The starting design, a 92-residue minibinder, lay with its β-sheet across a largely hydrophobic, helical face of its target, a bacterial SDR family oxidoreductase.

Target sequence: MSNNIEGKVVVITGASSGLGEAAARHLSSLRATVVLGARRVDRIQALANELIARGGPALAVSTDVTQFDQVQRLADAAVQTYGRIDVIINNAGLMPHSPLNRRKVDDWSRTIDVNIKGVLHGIGAVLPAMQKQKSGHIINVSSVAGHKVRAGGAVYAA

Starting binder sequence: GGITEEDLEEFRRLAAEATGLPPERVEVRRDGDHIAEVYFEEANVSFFYNKNGGLSAYFINAPGVQPDIFPAEEFLERAKEIVREQKERRRQ

Predicted structure:
Amino acid sequence: MSNNIEGKVVVITGASSGLGEAAARHLSSLRATVVLGARRVDRIQALANELIARGGPALAVSTDVTQFDQVQRLADAAVQTYGRIDVIINNAGLMPHSPLNRRKVDDWSRTIDVNIKGVLHGIGAVLPAMQKQKSGHIINVSSVAGHKVRAGGAVYAA
Amino acid sequence: GGITEEDLEEFRRLAAEATGLPPERVEVRRDGDHIAEVYFEEANVSFFYNKNGGLSAYFINAPGVQPDIFPAEEFLERAKEIVREQKERRRQ
């Protein structure tokens, strides 16, 4: 089976966490370019430097996924530096289903689950690039029952 | 471009059809310029609408449902399916 990730540009949120960091290392070992977003810039810069030292293209961008403009900046950096985004992995802060029966309507605007915001921002930020490319894959990482990673993948081209 | 009023009315219409609620009972909430949500309390399902750069995507969040996104033409069918499943789940 051929390696279809070689040469692809993969954006990863939550890249300083165990799953995000592991994904970054694995994808880099398969010769993907990795663009790392996380709040802990020291952690993702150290990771990026390590991958670069091993010959893998990498970029670290400080990113708070609860802030749409920061996630958009992450996506823009990938496009500006590498010309495209082939994959985004939305990994930051996801837990399977905190129930969304949060609040009365009057509190609702403040209650979109922070765990969900990161996913929504990642989806929104890559849409323009993927539309222009007419290609792309969005992977949303979640854990069901606390221990199993599920990748909900969809290919969206405009 | 962000979400317009026309986008919100279309999202409301789709959510109403998916849930069986009359449109006037569907409350659409914005979170910034790029995200809108409808929460359907009876089945504990949230529908999300994202728009950026003229491109739209829909997301459905519910207990035990795999997180995934949908274009408009796929959203309605999947939303109806999830609502049905979640209502059955709550009866048990």

Every structure and every effect on binding described here was computed rather than measured.

At the centre, binder Ile35, Phe48 and Phe59 covered a patch formed by target Ile112, Ile116, Val119 and Leu120. Around it, binder Asp31 made a salt bridge with target Lys117, and binder Asn52 hydrogen-bonded to target Gln72 and the Gly124 backbone. Each trial was built on, and compared with, the best design so far, called the reference.

Trial 1 combined Leu55Gln and Asp68Val. The leucine had rested against target Leu127 and Gln131, while the aspartate grazed Gly152 and Ala154. Prediction placed the pair far above the starting design, making it the reference. The binder shifted, and Gln55 kept the leucine's partners while adding a hydrogen bond to target Tyr156; Val68 had no stable partner. Either that bond or the removal of a charge near nonpolar surface could have helped.

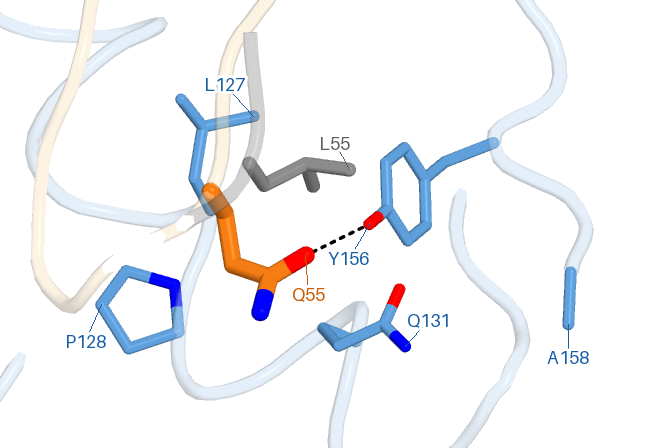
Leu55Gln, with the old side chain gray, the new one orange, and target residues including Leu127, Gln131 and Tyr156 blue. Here and below, any dashes link polar atoms that lie close in one sampled model; only those that persist from model to model count as bonds in the text.

Trial 2 made Phe48Tyr, Asn52Gly and Ser56Ala. Phe48 had covered target Ile112, Ile116 and Leu120, Asn52 had bonded to Gln72 and Gly124, and Ser56 had brushed Leu127. Predicted binding worsened sharply. The variant could not be placed reliably, so a hydroxyl in the hydrophobic patch and the missing asparagine amide were only suspects.

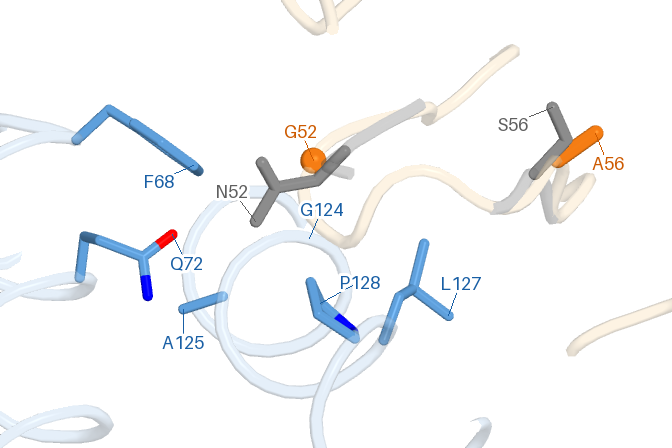
Asn52Gly and Ser56Ala, laid onto the earlier pose, beside target Gln72, Gly124 and Leu127.

Trial 3 paired Arg29Val with Pro67Val. The arginine had hydrogen-bonded to the backbone of target Ser109; the proline had touched target Asn140 and Gly152, its backbone bonding to the former. Modelling suggested greatly enhanced recognition, and both substitutions were kept. Val29 met target Arg110 and Thr111, while Val67 held no lasting contact. The binder resettled, bringing its Tyr39 and Ser46 onto target Pro99 and its Phe59 onto Met95, and drawing its Ile69 off Ile123 and Ile138. The gain may have come from this repositioning.

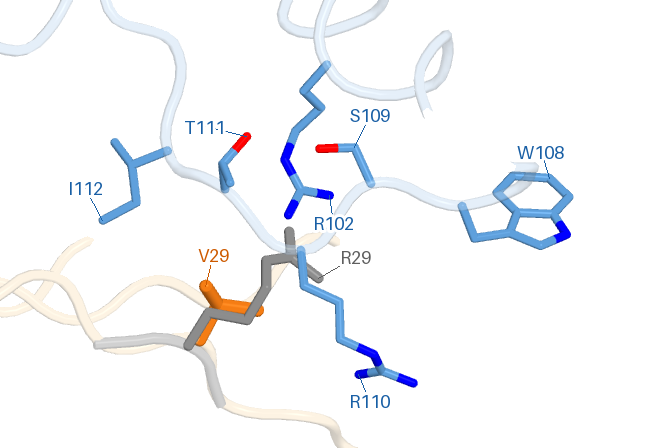
Arg29Val beside target Ser109, Arg110 and Thr111.

Trial 4 introduced Asn44Ser and Val68Tyr. Asn44 had hydrogen-bonded to target Ser98 and touched Pro99 and Leu100, and Val68 by now sat against target Ile123 and Ala154. Bearing these substitutions, the binder was expected to bind much less strongly. Ser44 fell out of contact, Tyr68 lay against target Ile138 and Gly153 instead, and packing on target Pro99 and Leu120 thinned. The serine was perhaps too short, or the ring too bulky for the valine's site.

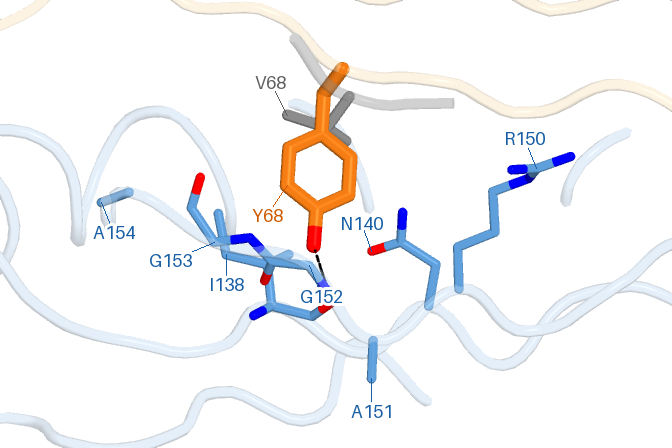
Val68Tyr among target Ile138, Gly153 and Ala154.

Trial 5 tried Asp31Glu, Tyr39Ala and Val68Ile. On the target, the aspartate had engaged Ile112 and Lys117, the tyrosine Pro99 and Arg102, and the valine Ile123 and Ala154. The set seemed hardly to matter for predicted binding, and the reference stood. Glu31 preserved the salt bridge, Ile68 additionally reached target Ile138, and Ala39 lost touch. Binder Gln66 gained a hydrogen bond to target Ser142 as binder Glu37 lost its salt bridge to Arg102, so gains and losses may have cancelled.

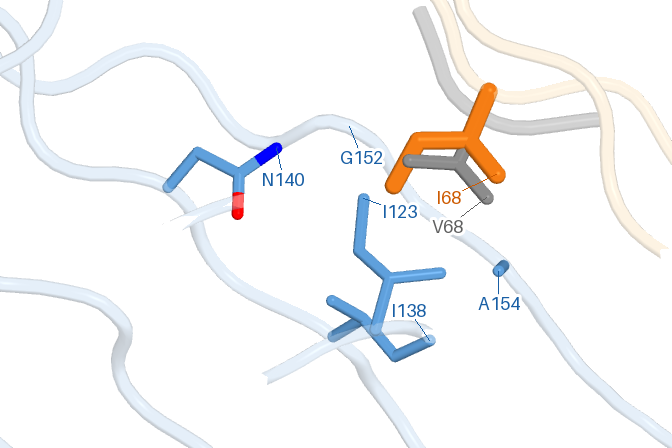
Val68Ile with target Ile123, Ile138 and Ala154.

In trial 6, Asp31Asn neutralized the partner of target Lys117, and Gln55Met replaced the amide lying against target Leu127 and Gln131. The calculation put this variant far below the reference and gave no dependable pose. Losing the salt bridge was a plausible cause, given that glutamate had been tolerated, but the methionine could not be excluded.

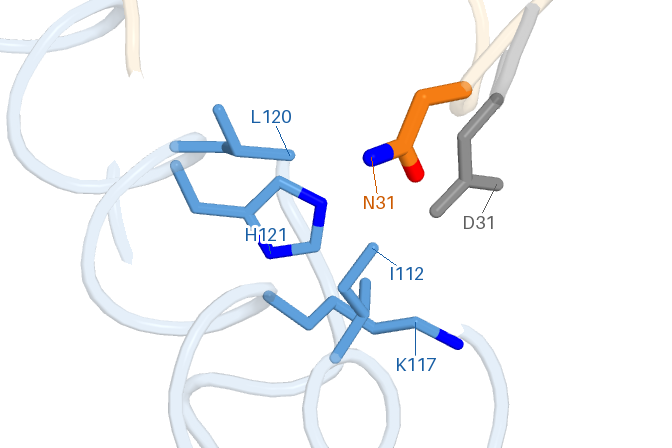
Asp31Asn near target Ile112 and Lys117.

Trial 7 made Val29Arg and Asn61Leu, where the valine had touched target Arg110 and Thr111 and the asparagine target Ile116. Computed binding held about level, and neither was adopted. In a shifted pose, both new residues kept those partners, and Arg29 bonded to the Arg110 backbone, while contacts with target Pro99 and Arg102 were lost. Both positions appeared fairly tolerant.

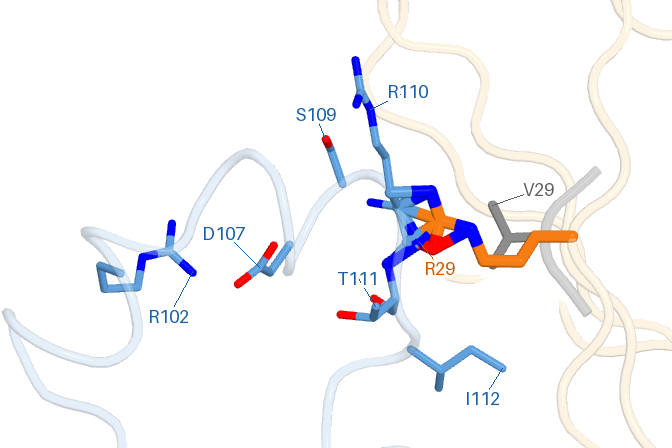
Val29Arg next to target Arg110 and Thr111.

Trial 8 combined Glu27Ala and Gln66Arg. The glutamate had formed a salt bridge with target Arg110; the glutamine had touched target Met95 and bonded to the Pro96 backbone. The model suggested severely hindered recognition. No trustworthy pose emerged to explain it, though both substitutions made the binder more positive, which might be unwelcome near target Arg110 and Arg150.

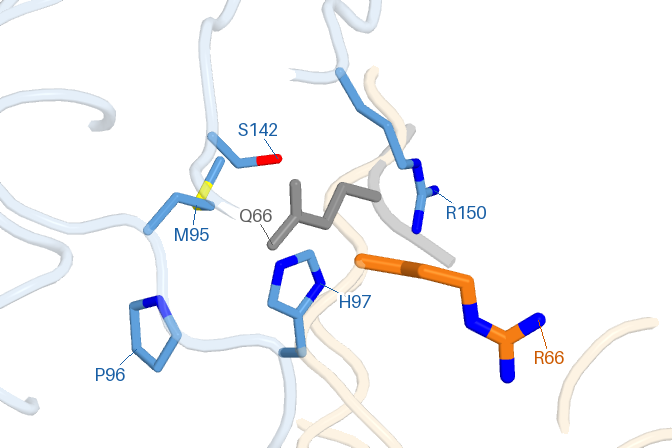
Gln66Arg, laid onto the earlier pose, with target Met95, Pro96 and Arg150.

Trial 9 brought together Val29Arg, Asn50Val and Phe70Leu. On the target, the valine had touched Arg110 and Thr111, the asparagine had bonded to the Leu120 backbone, and the phenylalanine had covered Leu127, Val155 and Tyr156. With these substitutions the binder was predicted to bind more strongly, and it became the reference. Val50 now leaned on target Leu120, Leu70 retained Leu127 and Tyr156, and binder Phe59 gained target Val119, although contacts with target Pro99 and Ile112 were shed. Since Arg29 sat near the like charge of target Arg110, the aliphatic substitutions seemed the likelier contributors.

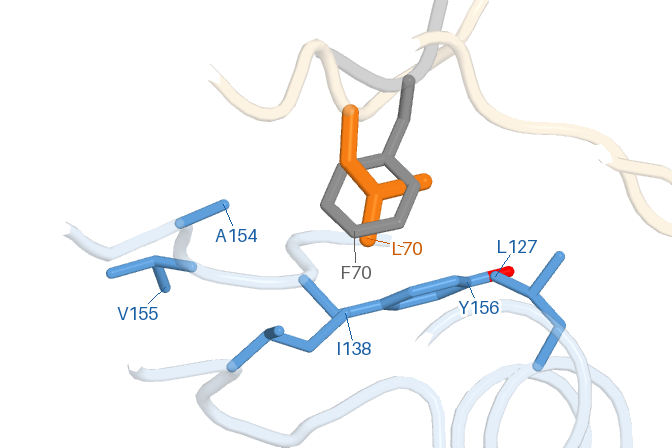
Phe70Leu against target Leu127, Val155 and Tyr156.

Trial 10 introduced Asn52Phe and Gly64Trp. Besides making its hydrogen bonds, Asn52 had nestled among target Phe68, Gly124 and Pro128; Gly64 had only skimmed target Arg150. The pair seemed to hurt modelled binding badly. Phe52 occupied the same site without the hydrogen bonds, and Trp64 reached target Val144. Added nonpolar surface apparently could not replace a well-matched amide.

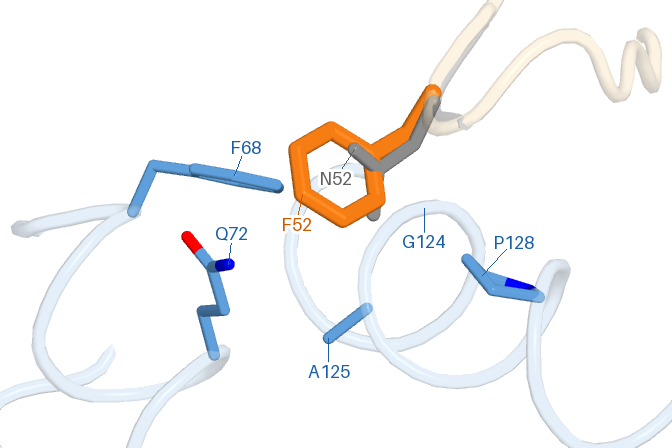
Asn52Phe among target Phe68, Gln72, Gly124 and Pro128.

Trial 11 made Phe48Tyr, Gln55Leu and Val68Asp. The old residues had contacted, respectively, the target's central patch, its Leu127 and Gln131, and its Ile123 and Ala154. Prediction ranked the variant far beneath the reference. The binder moved: Tyr48 lost target Ile112, Leu55 kept the same neighbours, and Asp68 merely grazed target His147. Added polarity at two hydrophobic contacts was a likely cost.

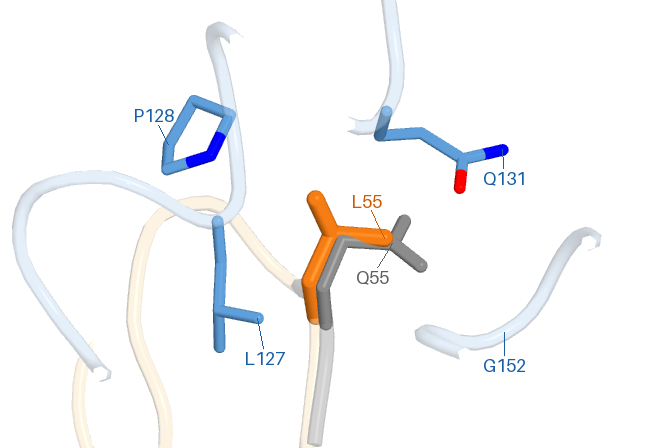
Gln55Leu, with the old binder laid onto the new pose, near target Leu127 and Gln131.

Trial 12 paired Phe48Arg with Ser56Gln, changing the ring over target Ile112, Ile116 and Leu120 and the serine at the fringe of target Leu127. Expected binding deteriorated greatly. Arg48 lost Ile112, Gln56 remained marginal, and in the altered pose binder Phe59 left target Val119 and Ile123. A charge in the hydrophobic centre probably disturbed the neighbouring packing.

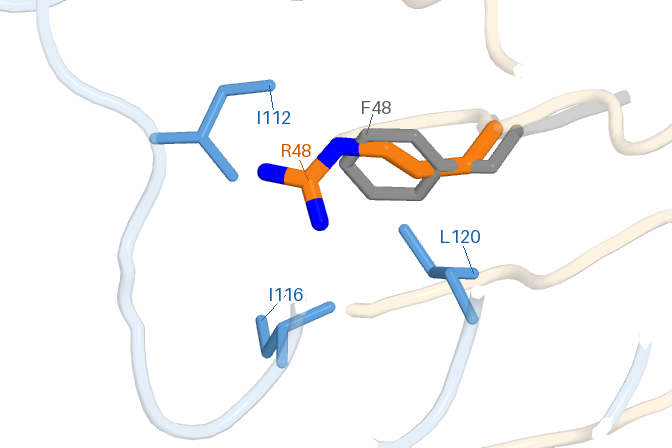
Phe48Arg over target Ile112, Ile116 and Leu120.

Trial 13 tried Asp31Leu, Asn52Phe and Gln66Tyr. The aspartate had paired with target Lys117, the asparagine with target Gln72 and Gly124, and the glutamine now only brushed target Ile116 and Ser142. Modelling indicated much poorer recognition. The binder had no convincing placement, though the new side chains could supply neither the salt bridge nor the asparagine's hydrogen bonds, which may have been why.

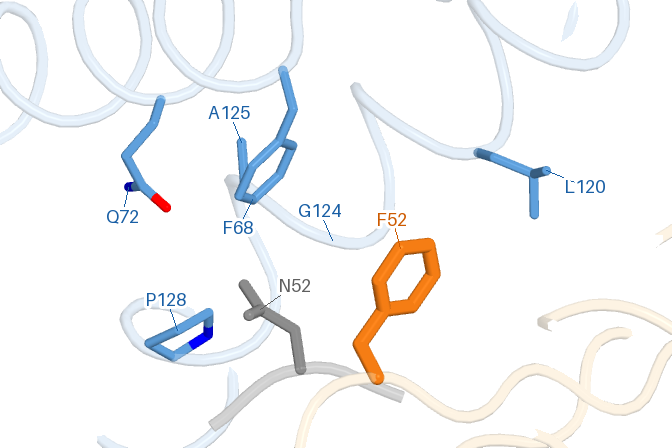
Asn52Phe with target Phe68, Gln72, Leu120 and Gly124.

Trial 14 introduced Val50Glu, Ser56Asp and Val68Asp. Val50 had rested on target Leu120, Ser56 had skirted Leu127, and Val68 had met Ile123 and Ala154. Carrying these, the binder was computed to bind far more weakly. Its position was uncertain, but stripping water from carboxylates against so nonpolar a surface would presumably be costly.

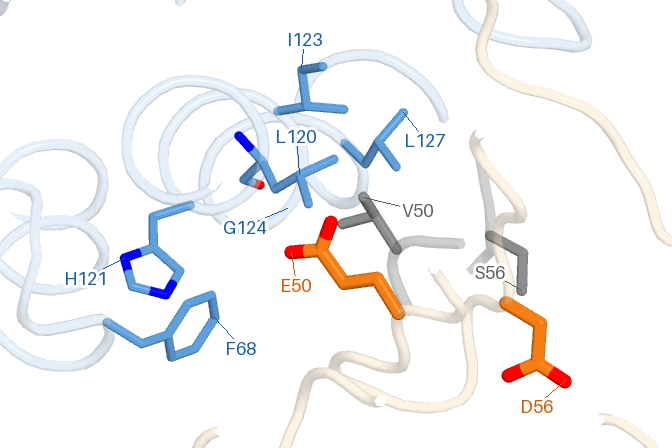
Val50Glu and Ser56Asp facing target Leu120, Ile123 and Leu127.

Trial 15 combined Asn52Ile and Leu70Tyr. The asparagine had bridged target Gln72 and Gly124, and the leucine had lain against target Leu127 and Tyr156. In the prediction, the pair appeared very damaging to binding. Ile52 touched target Phe68 and Gly124 without hydrogen bonds, while Tyr70 traded Leu127 for a hydrogen bond to target Gln131. That new bond seemingly did not make up for the losses.

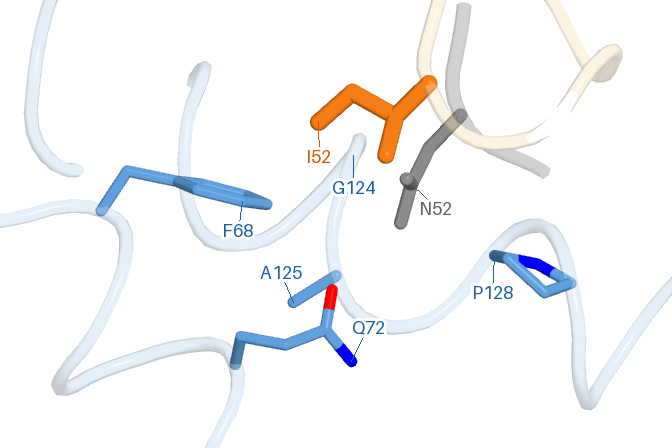
Asn52Ile beside target Phe68, Gln72 and Gly124.

Trial 16 replaced the same residues, with the same original partners, through Asn52Asp and Leu70Gly. The computed result fell far short of the reference. Asp52 kept the packing but not the hydrogen bonds, Gly70 made no persistent contact, and binder Arg29 came off target Arg110. Aspartate has asparagine's shape without its side-chain donor, which may have mattered, as may the missing leucine.

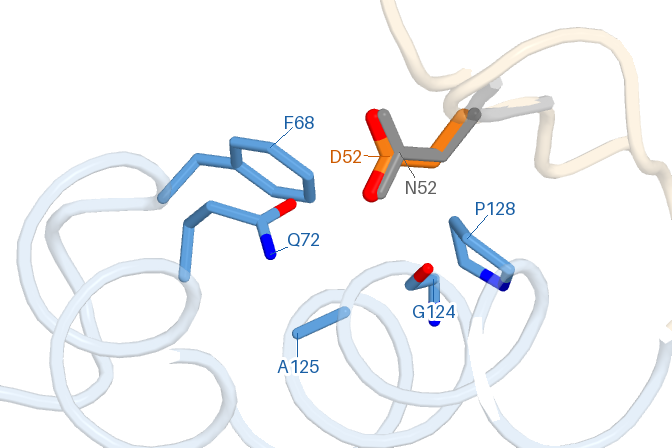
Asn52Asp near target Gln72, Gly124 and Pro128.

Trial 17 made Val50Lys and Gly64Leu, where the valine had contacted target Leu120 and the glycine had scarcely reached target Arg150. Predicted binding dropped steeply. Lys50 stretched across target Phe68, Leu120 and Gly124, and Leu64 stayed peripheral. No lost contact explained the result; an unpaired charge, or the loss of a flexible loop glycine, might.

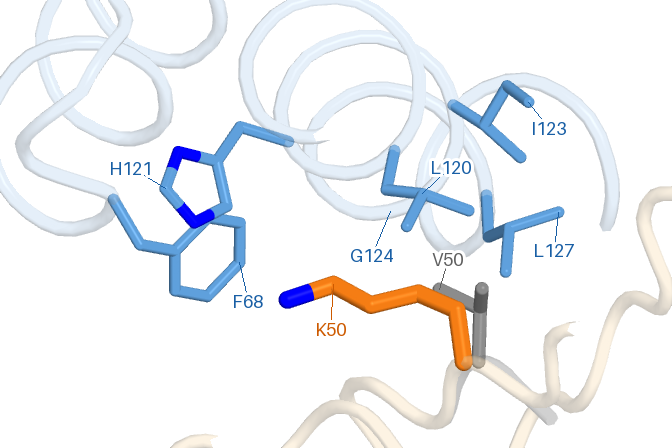
Val50Lys among target Phe68, Leu120 and Gly124.

Trial 18 paired Val50Ile with Val68Ala, altering the valines on target Leu120 and on target Ile123 and Ala154. The model suggested that this hindered recognition, and the reference stayed. Ile50 added target Ile123, but Ala68 lost its hold and binder Leu70 left target Tyr156. Alanine was probably too small, although crowding by isoleucine remained possible.

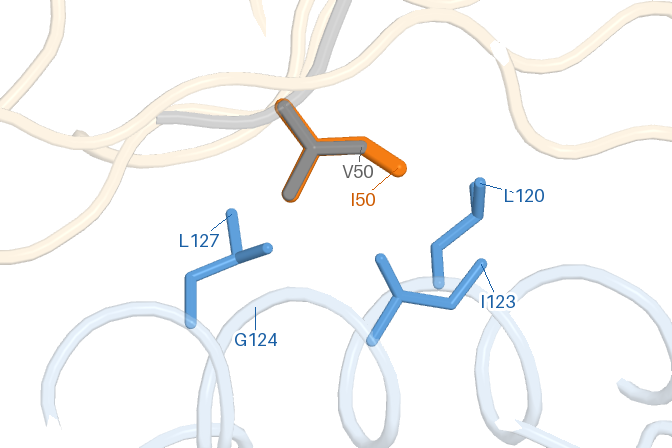
Val50Ile against target Leu120 and Ile123.

The best design overall was that of trial 9, with a confidently modelled interface and predicted binding far better than at the start. It carried Asn50Val, Leu55Gln, Pro67Val, Asp68Val and Phe70Leu, position 29 having returned to arginine.

Final binder sequence: GGITEEDLEEFRRLAAEATGLPPERVEVRRDGDHIAEVYFEEANVSFFYVKNGGQSAYFINAPGVQVVILPAEEFLERAKEIVREQKERRRQ

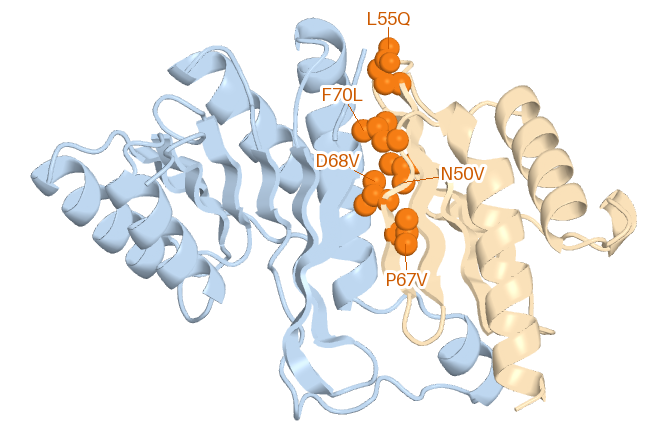
The whole final complex, with the target pale blue, the binder pale orange, and side chains that differ from the start as orange spheres.

Because substitutions always came in groups, the preferences of single positions were inferred. The predictions favored a hydrophobic sheet over the target surface from Ile112 to Leu127: binder Phe48 and Phe59 with Ile35 at the centre, valine at 50, valine or isoleucine at 68, and leucine at 70. Around it they favored an acidic side chain at 31 for target Lys117, asparagine at 52 for target Gln72 and Gly124, and glutamine at 55 beside target Leu127 and Gln131. Valine at 67 accompanied a large gain without a steady contact of its own, and binder positions 29, 39 and 61 looked more forgiving. The predictions disfavored charge at 48, 50 or 68, tyrosine at 48, a very large or very small residue at 68, loss of the acid at 31, and every replacement tried for Asn52.